The binder covers a broad surface of the head decoration protein: an exposed strand near the N terminus, the long loop that follows it, and a second stretch of loop from later in the chain.

Target sequence: MNNIKKFNGSRQKVVFDSMTLATYPGGVIIDNVDAKARFTDGIIPAGAVVVPSDGKFKIVNADLTATNIKGAIGLVLQDVAIEDFTQSSVVIDATVRIVALPDKEQAGAALLVKELPSLKFI

Starting design, a 79-residue minibinder: DLKNRFSLKAQIIADKKDRVRELILNVFSPARGYNDLRIIRFKRPISIKEAERMVDRRAEMIANKGYDVIVKQRVAYLN

The binder's fourth strand pairs with target Asn3 to Asn8, with its helix alongside. Its second and third strands lie over target Ser18 to Gly27, and its first strand meets target Gln78 and Gln87. All structures and binding outcomes here are computed, and none has been tested experimentally. Each variant is compared with the baseline, the best design up to that point.

## Variant 1: K72E

Relative to the starting baseline, K72E is predicted to bind better. On the binder's fourth strand, Lys72 rests against target Phe7 and forms a salt bridge with Glu83. Glutamate instead contacts target Val80 and hydrogen-bonds to the backbone of Ala81, while its own backbone bonds to Gln78. A carboxylate can accept a backbone hydrogen bond where lysine cannot, which may explain the gain. K72E is carried forward.

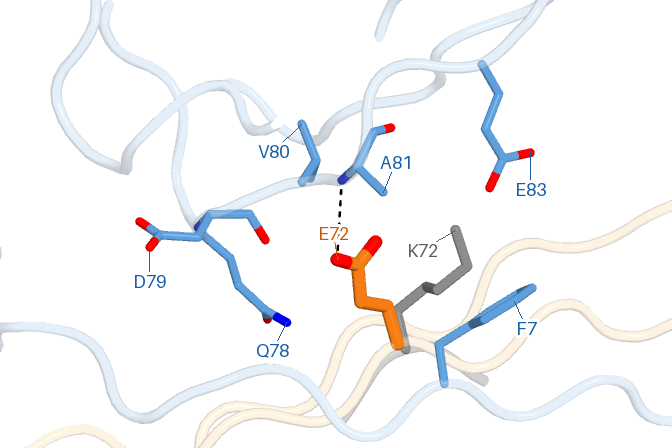
K72E, with the old side chain in gray, the new one in orange, and target residues including Phe7, Ala81 and Glu83 in blue. Throughout, dashed lines are the polar contacts of just the one model drawn; some don't hold up in repeat predictions, and the text doesn't count them.

## Variant 2: E22D and R74A

What E22D and R74A do together is leave predicted binding about as it was. The shorter Asp22, on the binder's second strand, still bonds to target Ser18. Alanine on the fourth strand keeps contact with target Gly9 and Gln12 but gives up arginine's bonds to the Ser10 and Asp79 backbones, suggesting that these are dispensable. The baseline stays.

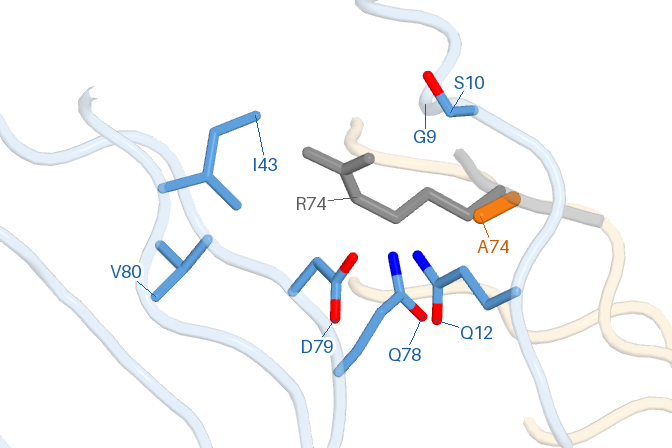
R74A with target Gly9, Ser10, Gln12 and Asp79.

## Variant 3: D18Q and R74Y

Per the model, D18Q with R74Y probably lowers affinity. Binder Gln18 gains a hydrogen bond to target Arg11, while the tyrosine loses arginine's backbone bonds and its contact with target Gln12. Alanine loses those bonds too without evident cost, so the ring's bulk or the change at position 18 is a likelier cause.

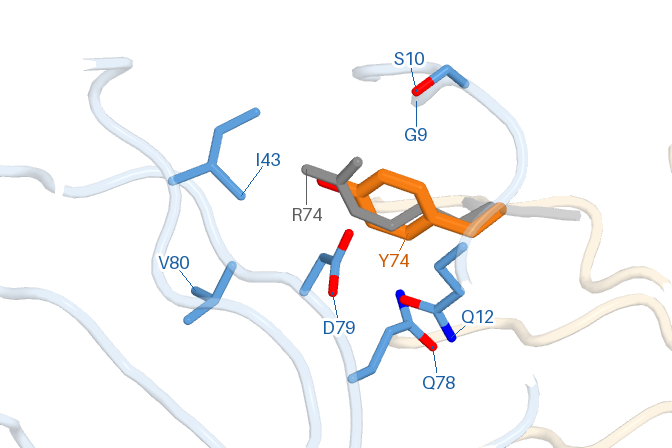
R74Y with target Gly9, Gln12, Gln78 and Asp79.

## Variant 4: L37G and E52N

The variant with L37G and E52N is predicted to bind far less tightly than the baseline. No reliable bound structure emerges. Glycine removes the third-strand side chain that covers target Leu21 and may also destabilize the sheet. That seems more damaging than replacing Glu52 of the binder's helix, which only grazes target Lys6, but the two are not tested separately.

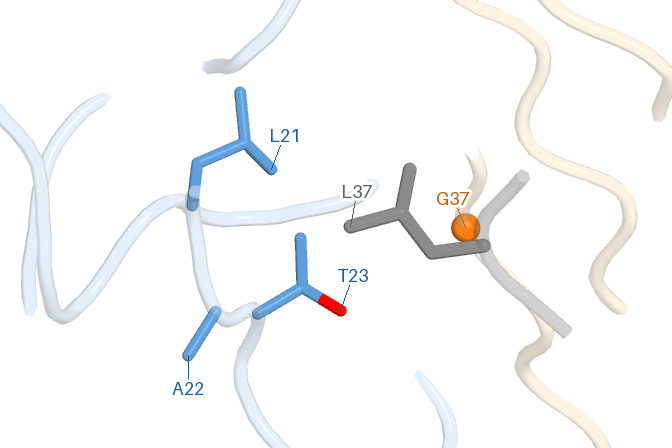
L37G with target Leu21, Ala22 and Thr23.

## Variant 5: D18N and N26Q

Between the baseline and the variant with D18N and N26Q, the better predicted binder is the baseline. On the binder's second strand, Gln26 keeps the hydrogen bond to target Ser89 but loses contact with Leu77, and binder Asn18 finds no consistent partner. Nearby contacts with target Leu21, Gly26 and Gln87 also disappear, perhaps because the longer amide shifts the sheet.

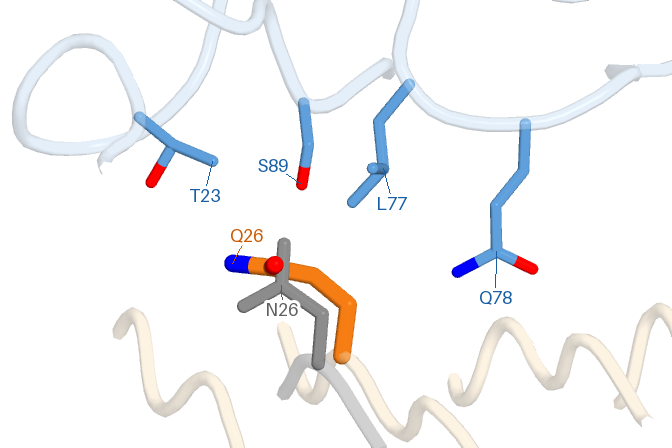
N26Q with target Thr23, Leu77 and Ser89.

## Variant 6: Q73S

Relative to the baseline, Q73S is expected to bind about the same. Binder Gln73 hydrogen-bonds to target Lys6 and Asn8 and pairs with the backbone of Phe7 and Gly9, whereas serine only brushes the latter two. The contacts do not explain why this costs so little. Glutamine stays.

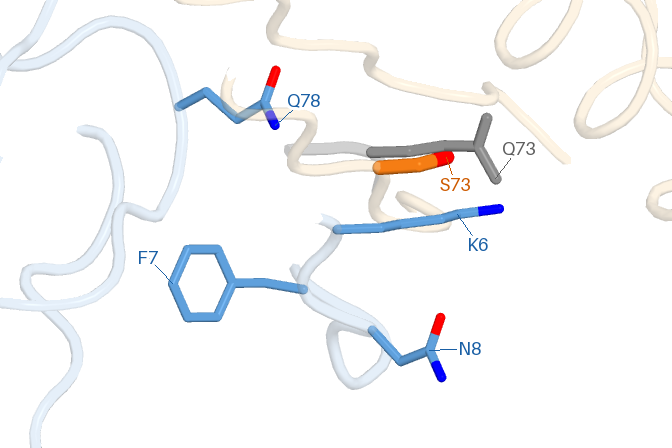
Q73S with target Lys6, Phe7 and Asn8.

## Variant 7: A76Y and L78E

The effect of A76Y with L78E is to reduce predicted binding. Near the end of the binder's fourth strand, Tyr76 bonds to target Gln12 and reaches Val14. In the following loop, binder Glu78 loses leucine's hold on that valine. A charged side chain suits this nonpolar spot poorly, which may outweigh anything the tyrosine adds.

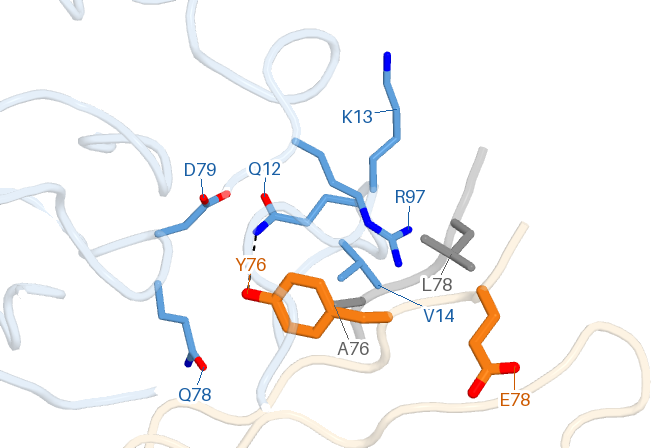
A76Y and L78E with target Gln12, Lys13 and Val14.

## Variant 8: Q11R

Per the model, Q11R probably weakens affinity. On the binder's first strand, Gln11 bonds to the backbone of target Leu77 and lies against Gln78. A longer, charged arginine may not fit there, though the variant cannot be placed on the target with enough certainty to tell.

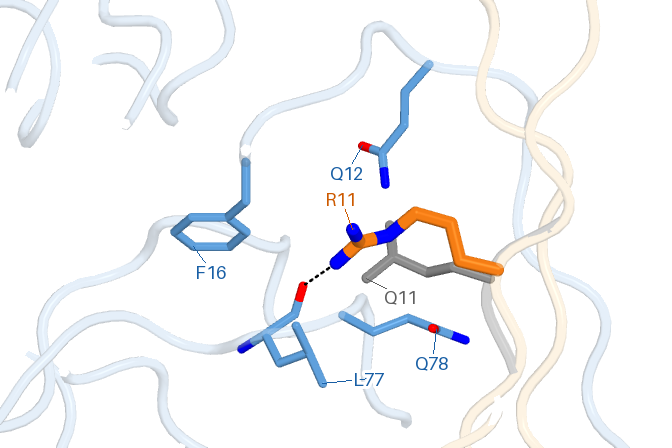
Q11R with target Gln12, Leu77 and Gln78.

## Variant 9: N35D

The N35D variant is predicted to bind more tightly than the baseline. On the binder's third strand, Asp35 keeps the hydrogen bond to target Thr23 and the contact with Pro25, and adds Gly26. Aspartate preserves asparagine's shape and may be a stronger acceptor for the threonine hydroxyl. N35D joins the baseline.

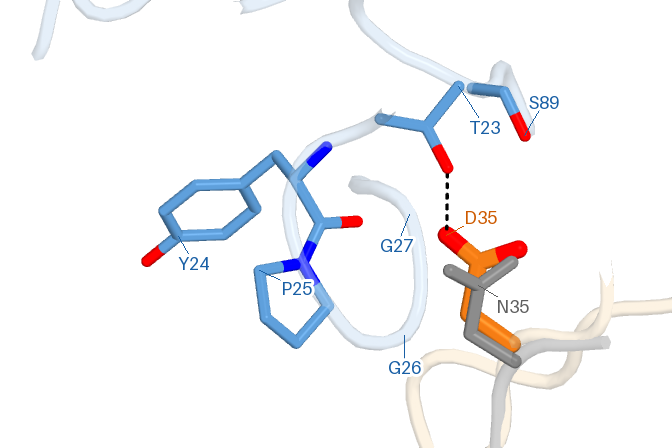
N35D with target Thr23, Pro25 and Gly26.

## Variant 10: A10Y

Of the baseline and the A10Y variant, the baseline is expected to bind better. This first-strand position bonds to target Gln78 through its backbone either way, so the ring adds no contact. Binder Arg74 loses its bonds to target Ser10, but other variants tolerate similar losses, leaving the cause unclear.

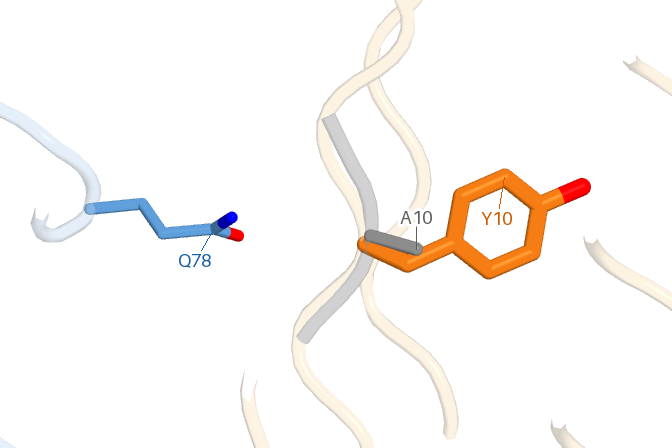
A10Y with target Gln78.

## Variant 11: E72Y

Relative to the baseline, E72Y is predicted to bind far worse. Tyrosine settles against target Phe7 and gives up glutamate's contacts with Gln78, Val80 and Ala81. Aromatic packing appears to be a poor replacement for that grip on the loop.

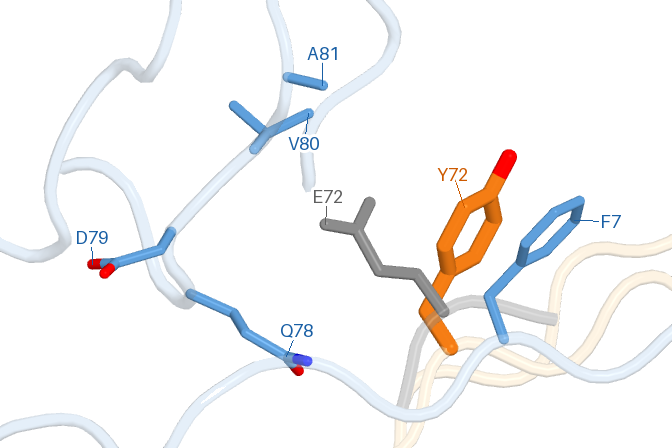
E72Y with target Phe7, Gln78, Val80 and Ala81.

## Variant 12: I39S

What I39S does is sharply reduce predicted binding. On the binder's third strand, Ile39 covers target Ser18 and Leu21, while serine only skims Ser18. The loss of hydrophobic cover on target Leu21 is the likely cause, consistent with the variant containing L37G.

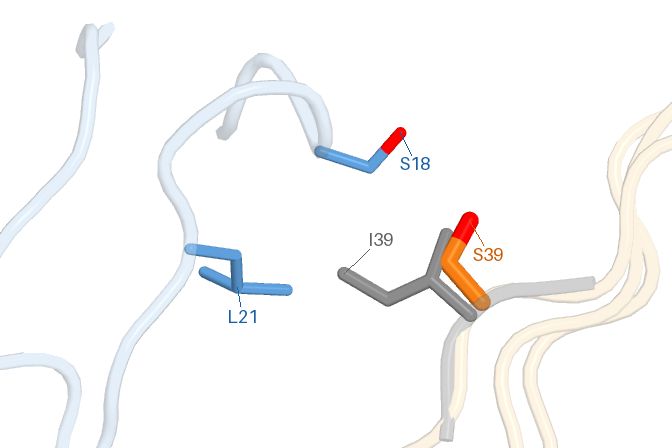
I39S with target Ser18 and Leu21.

## Variant 13: S29E

Per the model, S29E probably lowers affinity a great deal. Ser29, ending the binder's second strand, hardly meets target Gly26. Glutamate bonds through its backbone to target Gln87, but the first strand loses hydrogen bonds to target Leu77, Gln78 and Gln87. The larger, charged residue may change how the sheet sits.

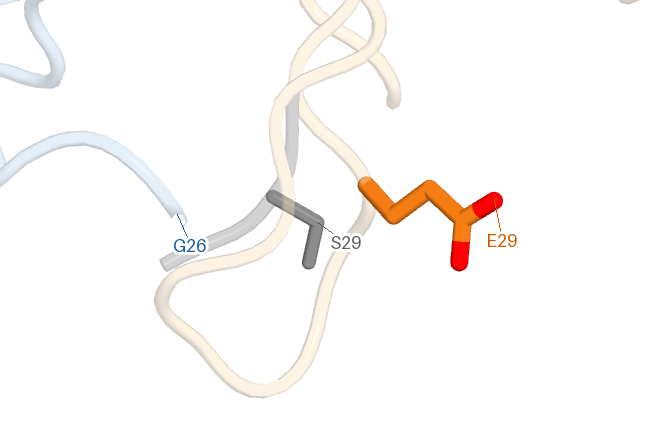
S29E with target Gly26.

## Variant 14: E72K and Q73V

The variant with E72K and Q73V is computed to bind far less tightly than the baseline. It yields no dependable complex. The substitutions remove the side chains that bond to target Ala81, Lys6 and Asn8. Lysine is already the less favored residue at binder position 72, but valine may add to the damage.

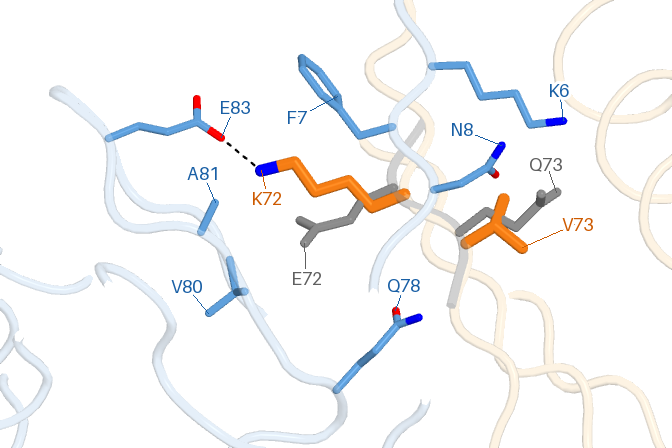
E72K and Q73V with target Lys6, Phe7, Asn8 and Ala81.

## Variant 15: K9F and F28V

Between the baseline and the variant with K9F and F28V, the better predicted binder is the variant, by a wide margin. On the binder's first strand, a loosely engaged Lys9 becomes a ring lying against target Gln78, Val80 and Ser88. On the second strand, valine only lightly touches target Gly26, Gly27, Gln87 and Ser88, where the old phenylalanine sits closely. Relocating the aromatic bulk may improve the fit, though neither substitution can be credited alone. Both are carried forward.

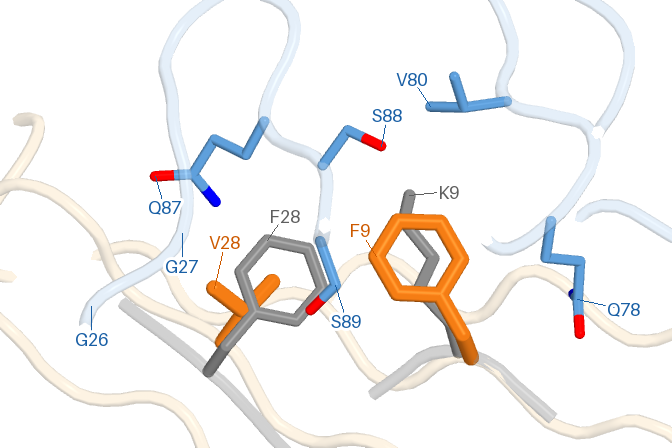
K9F and F28V with target Gly26, Gln78, Val80 and Ser88.

## Variant 16: E72Y and V75I

Relative to the new baseline, E72Y with V75I is expected to bind far worse. Binder Ile75 still touches target Arg11 and adds backbone pairing with Gln12. Tyrosine keeps glutamate's packing and bonds to target Glu83, but loses the bond to the Ala81 backbone, a plausible source of the drop.

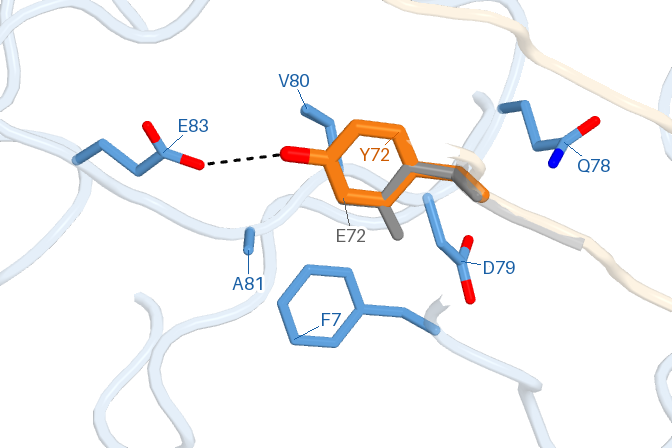
E72Y with target Phe7, Ala81 and Glu83.

## Variant 17: E72Y

On its own, E72Y greatly reduces predicted binding on this baseline too, so the drop does not require V75I. Tyrosine again retains contact with target Phe7, Val80 and Ala81 while trading the Ala81 backbone bond for one to Glu83. That backbone bond is absent from every tyrosine variant at this position.

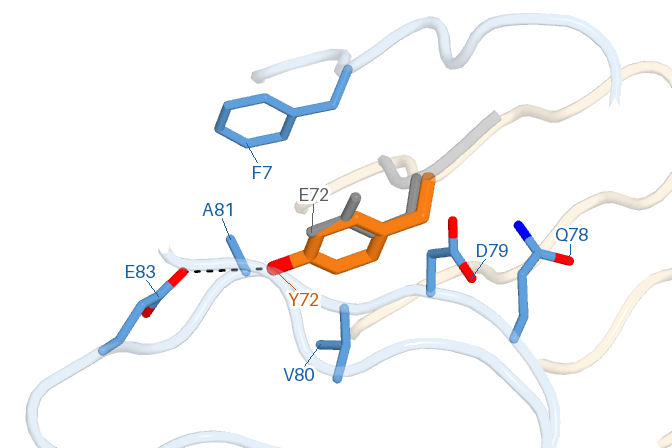
E72Y with target Val80, Ala81 and Glu83.

## Variant 18: F9I and G66Q

Per the model, F9I with G66Q probably lowers affinity. Isoleucine keeps contact with target Gln78 and Val80 but does not reach Ser88. Binder Gln66 stays peripheral, brushing target Asn3 instead of Asn2. Losing either the ring's reach or the loop glycine's flexibility could be responsible.

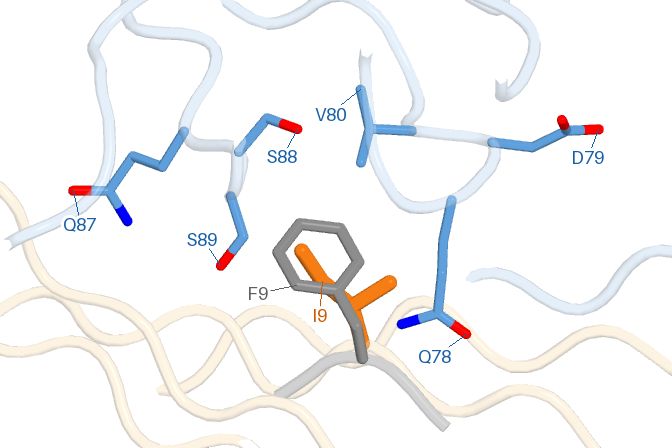
F9I with target Gln78, Val80 and Ser88.

## Variant 19: V69M

The V69M variant is predicted to bind about as tightly as the baseline. Methionine adds contact with target Ile4 and preserves the fourth strand's pairing with Asn3 and Lys5, suggesting that this position works mainly through its backbone. Valine stays.

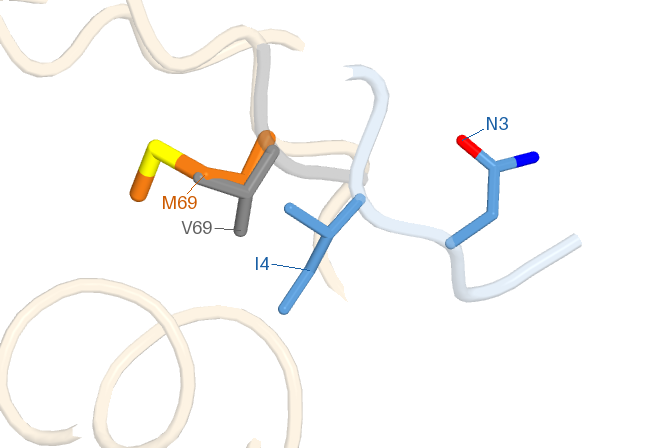
V69M with target Asn3 and Ile4.

## The resulting design

The best design carries K9F, F28V, N35D and K72E. It is predicted to bind far better than the starting design, with a confidently modeled interface.

Final sequence: DLKNRFSLFAQIIADKKDRVRELILNVVSPARGYDDLRIIRFKRPISIKEAERMVDRRAEMIANKGYDVIVEQRVAYLN

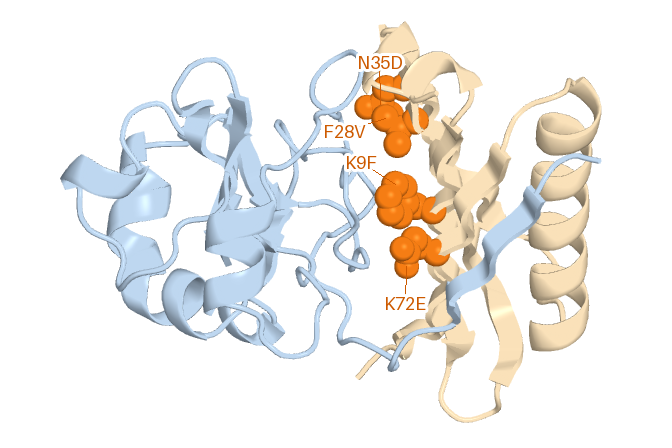
The whole final complex, with the target in pale blue, the binder in pale orange, and the K9F, F28V, N35D and K72E side chains as orange spheres.

The predictions favor a binder that pairs a strand with the target's N-terminal strand and fits its side chains to the neighboring loops. The best-supported choice is glutamate at binder position 72, bonding to the backbone of target Ala81. Aspartate is favored at position 35, beside target Thr23, as is phenylalanine at 9, over target Val80 and Ser88, in combination with valine at 28. Hydrophobic side chains appear to be needed over target Leu21, from position 39 and probably 37, and perhaps over target Val14 from position 78.

Binder positions 22, 69, 73 and 74 tolerate some change without predicted gain. The predictions argue against lysine or tyrosine at 72, small residues over target Leu21, and the larger side chains of A10Y, Q11R and S29E, where the binder's sheet meets the target's loops.